# Fitting a helical minibinder to a PilZ domain protein

How can a small helical protein grip a surface where oily side chains lie among polar groups, spread over strands and loops? Covering nonpolar atoms is favorable when the shapes match, but burying a polar group costs it its bonds to water. This site, on a PilZ domain-containing protein from Alphaproteobacteria, poses that problem for an 82-residue minibinder.

Target sequence: MTTSSVKKGAEKIQSIREGLSYMRAHKRRTVVWPATFYVANFEFSSTLYDISLSGIRIKLPLPLANGTEASVKIRNKVQLKARVVWHAGEFLGLQFIDDADEVRDALGDMATGLY

Starting binder sequence: SLAEQFAFFKSVVEGIKKYEDPEEALKILIKIAKKLFESAKKAGAAKEVREAMKEALREVKDAFKDRYPEVAKEIEKAIKEL

The predicted pose of the binder on its target:
Amino acid sequence: MTTSSVKKGAEKIQSIREGLSYMRAHKRRTVVWPATFYVANFEFSSTLYDISLSGIRIKLPLPLANGTEASVKIRNKVQLKARVVWHAGEFLGLQFIDDADEVRDALGDMATGLY
Amino acid sequence: SLAEQFAFFKSVVEGIKKYEDPEEALKILIKIAKKLFESAKKAGAAKEVREAMKEALREVKDAFKDRYPEVAKEIEKAIKEL
Repeated sequence: MTTSSVKKGAEKIQSIREGLSYMRAHKRRTVVWPATFYVANFEFSSTLYDISLSGIRIKLPLPLANGTEASVKIRNKVQLKARVVWHAGEFLGLQFIDDADEVRDALGDMATGLY
Repeated sequence: SLAEQFAFFKSVVEGIKKYEDPEEALKILIKIAKKLFESAKKAGAAKEVREAMKEALREVKDAFKDRYPEVAKEIEKAIKEL
């Protein structure tokens, strides 16, 4: 493995860690809400189990690579862009692409108690 | 686009081959394959896409035929329906 390849791998790992740290900094609520996951012009019905201003956890047993860009329509009310940051078993972890203020505004009442 | 859908299908195929317990993911893969084929028919590319999809699904079948013969049987059934 060349020095350039090792450095590129290290930078990708650091970017993932920064994204995960950002997500952990926001208050999460456990919910059971219908959600529609959109990726690559496919549409999947799913259930949202965790929500914060930085991201969500949905039930969808689909082995998507980290960084996969998608969007989620939450409770058939608001659609937000997101990227896959992990998958485990039946679940996908998604990070919102918009910042926390934009997400709060989009969620409206659904953002109650999120900070 | 059809190309984006096909690339996504292929990426899911590669991910499923690595699963320890593929049954739920396979059900979703079959739905993806069927929707991709419908898109290919609308785009006039059905014959070309069908053969490429069958090849990819055979890869999944081969990956699981020894450990999960029931999964391999489900995949073979899906291939025959394309």

All structures and outcomes here are computed predictions, and none has been checked at the bench. Each round mutates the best design so far and is compared with it. Mutations always belong to the binder, and target residues are labelled as such.

## Round 1: L36I

L36I leaves predicted binding about the same. On helix 2, leucine only grazes target F42, whereas isoleucine rests against it, and binder Q5 loses contact with target N41. The exchange brings no clear benefit, so the starting design stays.

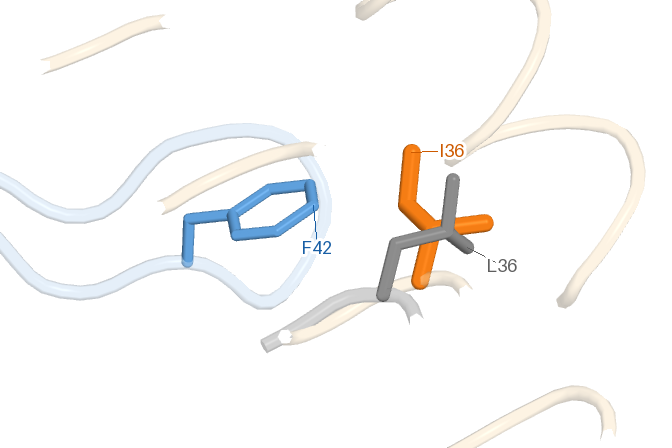
L36I beside target F42, with the old side chain in gray, the new one in orange and the target in blue. Dashes in these pictures mark polar contacts in a single prediction; the text goes by what most predictions agree on, which may be fewer bonds.

## Round 2: Y19F and A25E

Together, Y19F and A25E are predicted to diminish binding. Beforehand, the binder's loop residue Y19 lies against target P63, and A25 on helix 2 brushes target P61. The variant cannot be placed reliably, so its contacts are unknown. A carboxylate beside a nonpolar proline may be costly, as may losing the tyrosine hydroxyl. Neither mutation is kept.

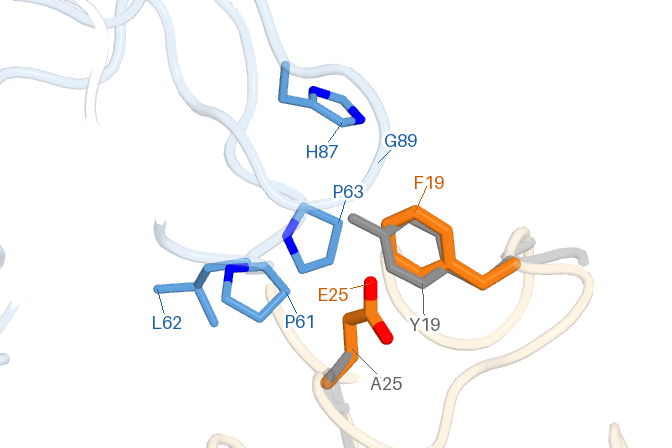
Y19F and A25E laid onto the earlier design's pose, near target P61, P63, H87 and G89.

## Round 3: F8L

F8L scores level with the starting design. On helix 1, leucine meets target V39, A40, F42 and L64, as phenylalanine does, suggesting that this patch does not require an aromatic ring. Binder V12 takes over from I16 in touching target P63, and binder Q5 loses target N41. F8 stays.

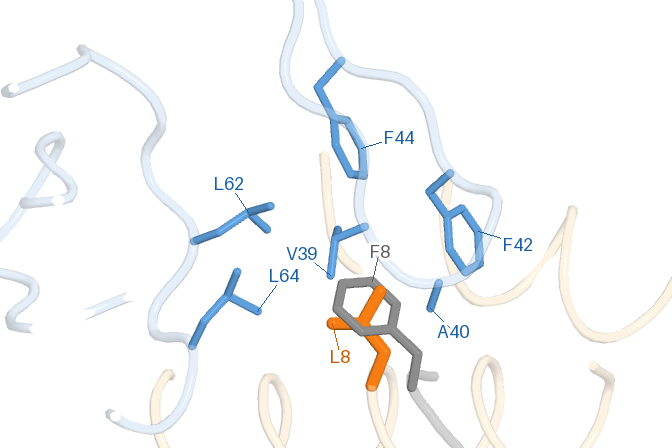
F8L among target V39, A40, F42 and L64.

## Round 4: F8M and V12F

Computed binding goes down sharply with F8M and V12F, and both are discarded. The original helix 1 pair covers nonpolar surface, with V12 against target L62, but the variant has no trustworthy placement. A phenyl ring may be too bulky at position 12, though the methionine could also contribute.

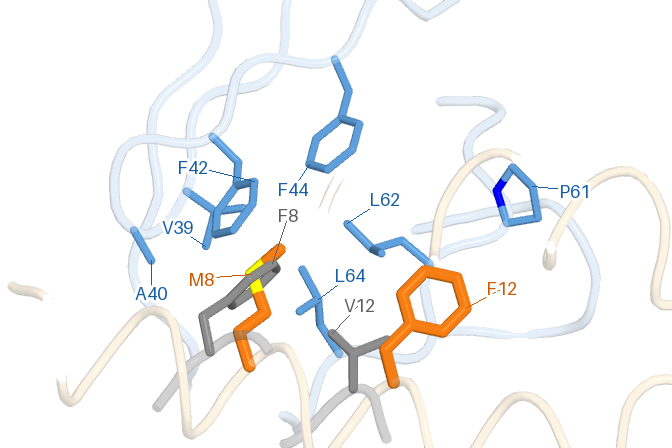
F8M and V12F with target V39, F42, L62 and L64.

## Round 5: Q5E and E24K

Q5E with E24K gives a large predicted gain. Position 5 on helix 1 touches target N41 and F42 either way. On helix 2, K24 keeps the contact with target P61 and adds a salt bridge to target E90. Replacing a like charge with an opposite one is a plausible explanation, although the lysine is not tested alone. Both mutations are carried forward.

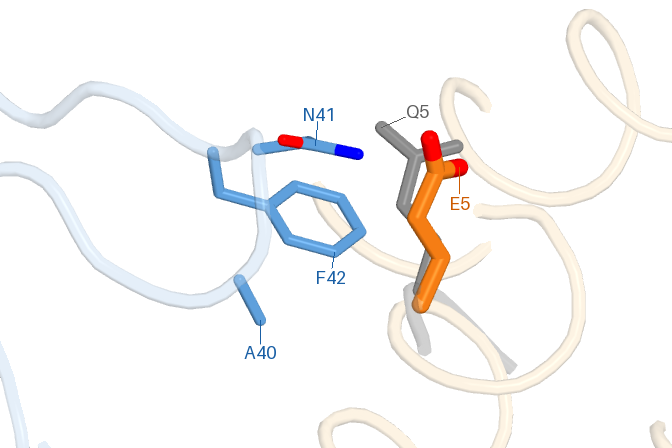
Q5E beside target A40, N41 and F42.

## Round 6: G15F and K35W

The variant with G15F and K35W scores far below the best design so far and is dropped. On helix 1, F15 reaches target P63 and A65, where glycine hardly makes contact. On helix 2, W35 leans on target F42 as lysine does. However, binder F8 loses target F44 and binder I16 loses target P63, so the added bulk may disturb the surrounding fit.

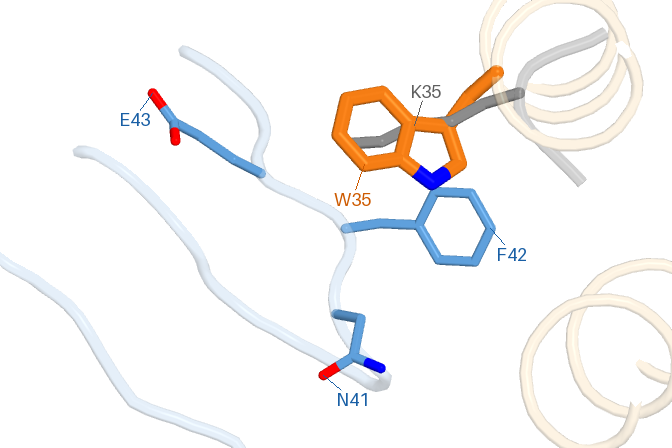
K35W near target N41, F42 and E43.

## Round 7: F8K and K24N

F8K and K24N bring a large predicted loss, and neither is retained. No dependable bound arrangement emerges. Lysine would put a charge into the oily patch around target V39, F42 and L64, while asparagine cannot form the salt bridge to target E90. Either could account for the drop.

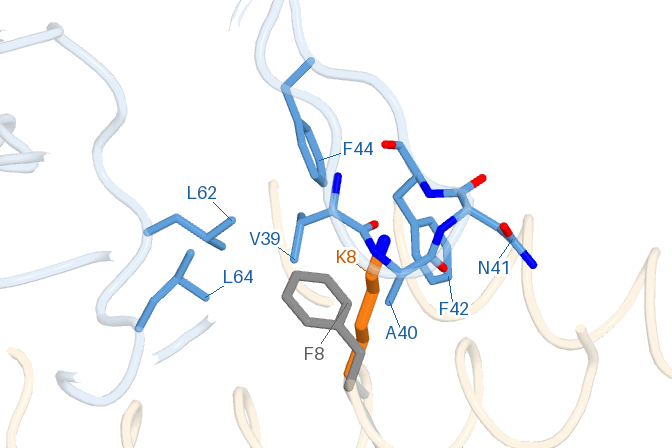
F8K laid onto the earlier design's pose, among target V39, F42, F44 and L64.

## Round 8: F8W and I28L

Combining F8W and I28L is far inferior by the score. W8 touches the same target residues as F8, while position 28 on helix 2 trades target F44 for target L60. Binder V12 loses target L62, and binder Y19 loses a hydrogen bond to the backbone of target G89. The larger ring or the altered branching may shift the packing. Both are set aside.

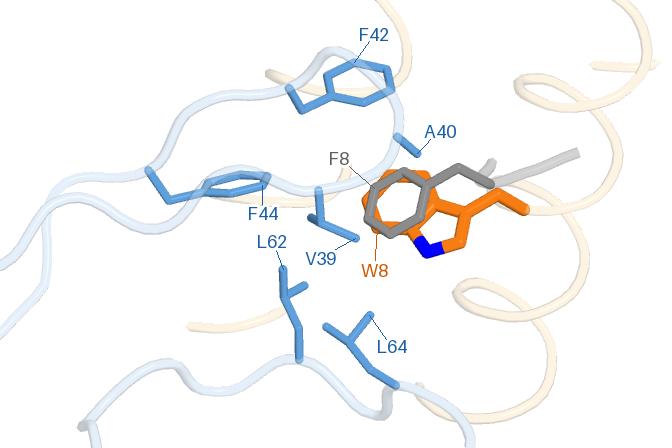
F8W with target V39, A40, F42, F44 and L64.

## Round 9: I16V

I16V is predicted to diminish binding, so isoleucine stays. Both side chains reach target P63 from helix 1. Valine is one carbon smaller, but the contacts themselves do not explain the loss.

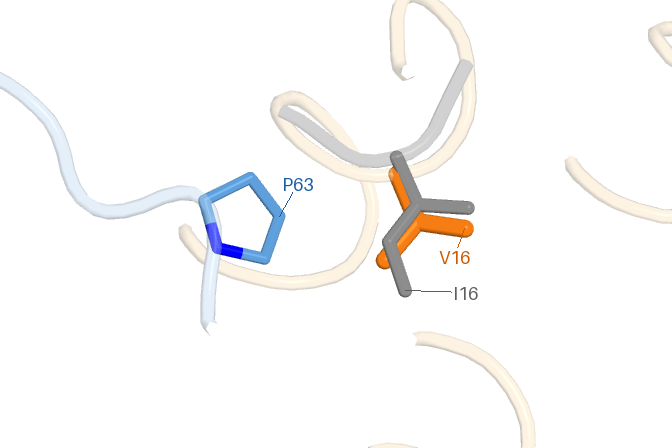
I16V next to target P63.

## Round 10: S11N

With S11N, computed binding goes up. Serine at this helix 1 position has no stable partner. Asparagine lies against target L64 and hydrogen-bonds to target T68 and the backbone of target A65. Its longer reach probably brings these polar groups within range, outweighing the lost contact between binder I16 and target P63. N11 is kept.

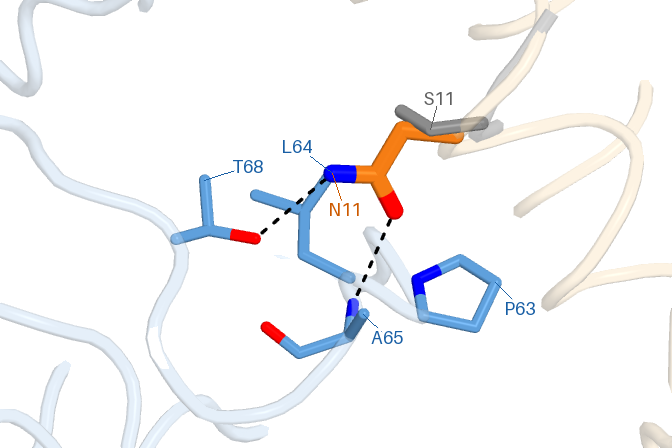
S11N with target P63, L64, A65 and T68.

## Round 11: F8L and G15Q

F8L and G15Q together are predicted to boost binding, and both are adopted. L8 retains target V39, A40 and F42 but gives up target F44, L62 and L64. Unlike glycine, Q15 stretches along target P63, L64 and A65 and hydrogen-bonds to target H87. Binder V12 and I16 also gain target P63. Since F8L alone is neutral in round 3, glutamine is the likelier source of the gain, though the surrounding sequence now differs.

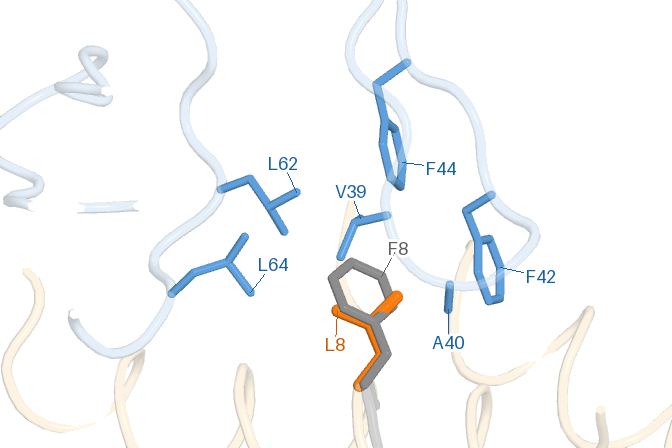
F8L amid target V39, A40, F42, F44, L62 and L64.

## Round 12: Y19L

Y19L scores above the best design so far and is carried forward. Leucine keeps the binder's loop against target P63 but gives up tyrosine's contact with target H87 and its hydrogen bond to the backbone of target G89. Binder I16 also loses target P63. These losses do not explain a gain, though a smaller nonpolar side chain may settle more easily here.

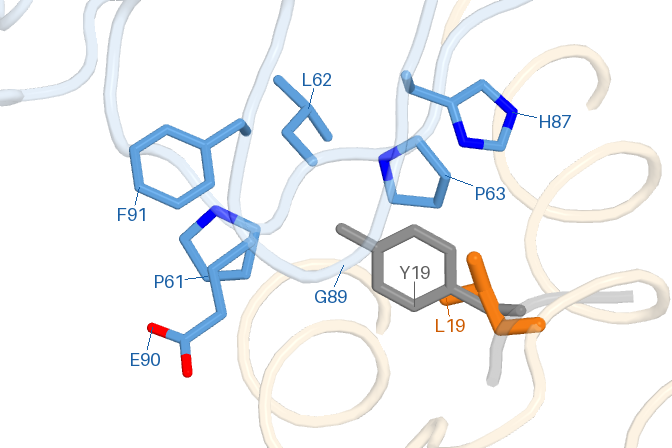
Y19L near target P63, H87 and G89.

## Round 13: E5G and N11S

E5G with N11S produces a predicted loss, so E5 and N11 remain. Glycine only skims target A40 and F42, where glutamate rests against the latter's ring. Serine forfeits the packing with target L64 and the hydrogen bonds to target A65 and T68, although binder I16 regains target P63. Undoing round 10 probably matters, and glycine may also loosen the helix.

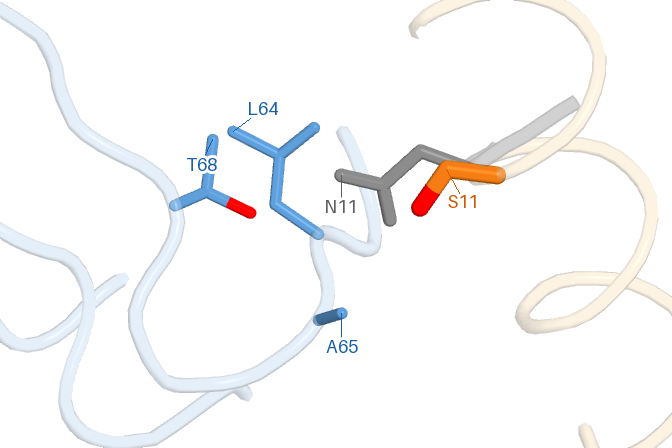
N11S beside target L64, A65 and T68.

## Round 14: E5Q and K35R

Computed binding hardly moves with E5Q and K35R, and neither is adopted. Both positions still touch target F42. Tolerance of glutamine at position 5 hints that K24 drives the gain in round 5, though arginine could be masking a difference.

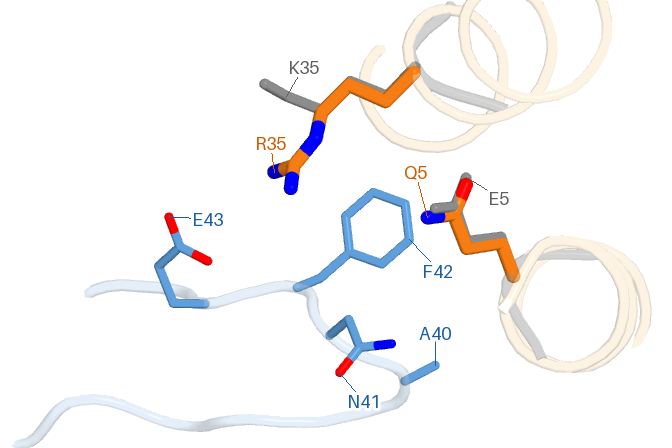
E5Q and K35R around target A40, N41, F42 and E43.

## Round 15: E4K and L19D

The pair E4K and L19D is inferior by the score and is discarded. Position 4 on helix 1 stays at the fringe, near target A40. Aspartate scarcely reaches target P63, which leucine covers. Binder Q15 touches target H87 but loses its hydrogen bond, while binder I16 regains target P63. A short, charged side chain probably suits the proline poorly, but its effect is not isolated.

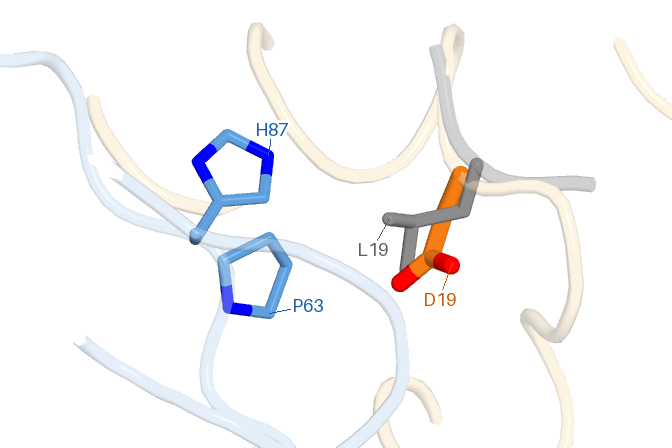
L19D with target P63 and H87.

## Round 16: A25L

A25L is predicted to diminish binding greatly. Alanine by now sits against target P63, and leucine touches both target P61 and P63. Yet binder V12 loses target L62, and binder K24 loses target P61. The larger side chain seems to act as a wedge that displaces its neighbors, so alanine stays.

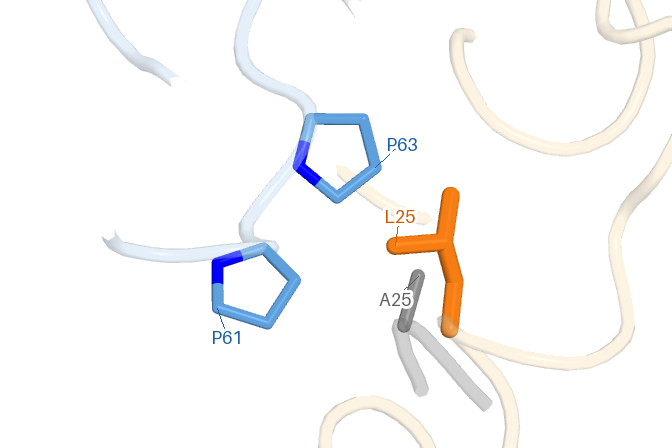
A25L beside target P61 and P63.

## Round 17: L19M

L19M makes no appreciable difference to predicted binding. Methionine covers target P63 as leucine does, consistent with this loop position accepting a medium-sized nonpolar chain. Leucine is retained.

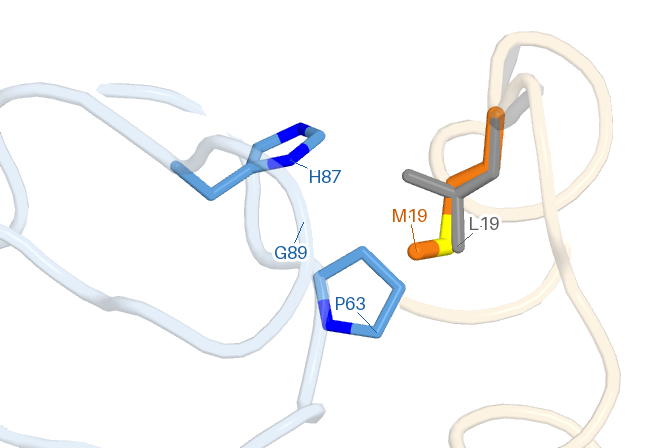
L19M near target P63, H87 and G89.

## Round 18: V12I

V12I scores on a par with the best design so far. Isoleucine keeps valine's contacts with target L62 and P63 and adds target L64. There appears to be room for the extra carbon but little reward, so valine stays.

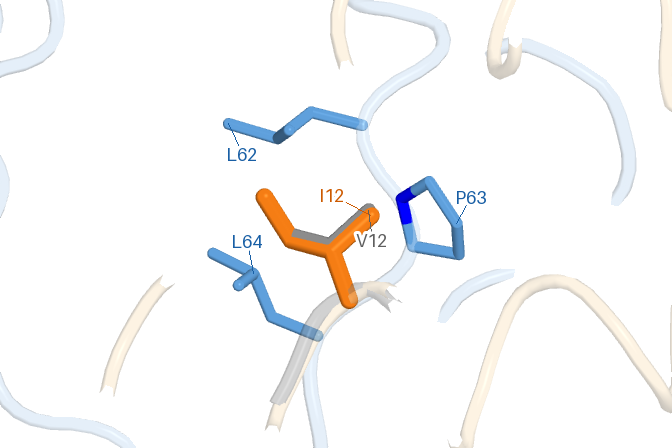
V12I with target L62, P63 and L64.

## The final design

The overall best is the design from round 12, carrying Q5E, F8L, S11N, G15Q, Y19L and E24K. It scores far above the start, and its interface is predicted with confidence.

Final binder sequence: SLAEEFALFKNVVEQIKKLEDPEKALKILIKIAKKLFESAKKAGAAKEVREAMKEALREVKDAFKDRYPEVAKEIEKAIKEL

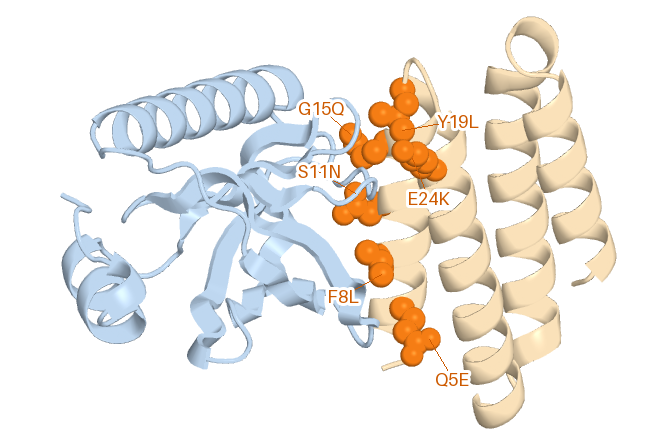
The whole final complex, with the target in pale blue, the binder in pale orange and side chains that differ from the start as orange spheres.

## What this target wants from a binder

The predictions favor a nonpolar center built from moderately sized side chains. Leucine or phenylalanine at binder position 8 covers target V39, A40 and F42. Valine or isoleucine at 12 meets target L62 and P63, and leucine or methionine at 19 rests on that same proline. Binder I28 and I32 together span target F42, F44, P61 and L62, while positions 5 and 35 flank target F42. Isoleucine is preferred to valine at 16.

Around that center, the predictions favor polar side chains that reach a partner: asparagine at binder position 11 for target A65 and T68, glutamine at 15 for target H87, and lysine at 24 for target E90. Only the asparagine's benefit is shown by a single mutation.

The clearest thing to avoid is bulk at binder position 25, where alanine scores far above leucine. Paired mutations also argue, less directly, against charge at 8, 19 or 25, phenylalanine at 12 or 15, and tryptophan at 8 or 35. On this surface, the predictions favor side chains that fit without pushing their neighbors off the target.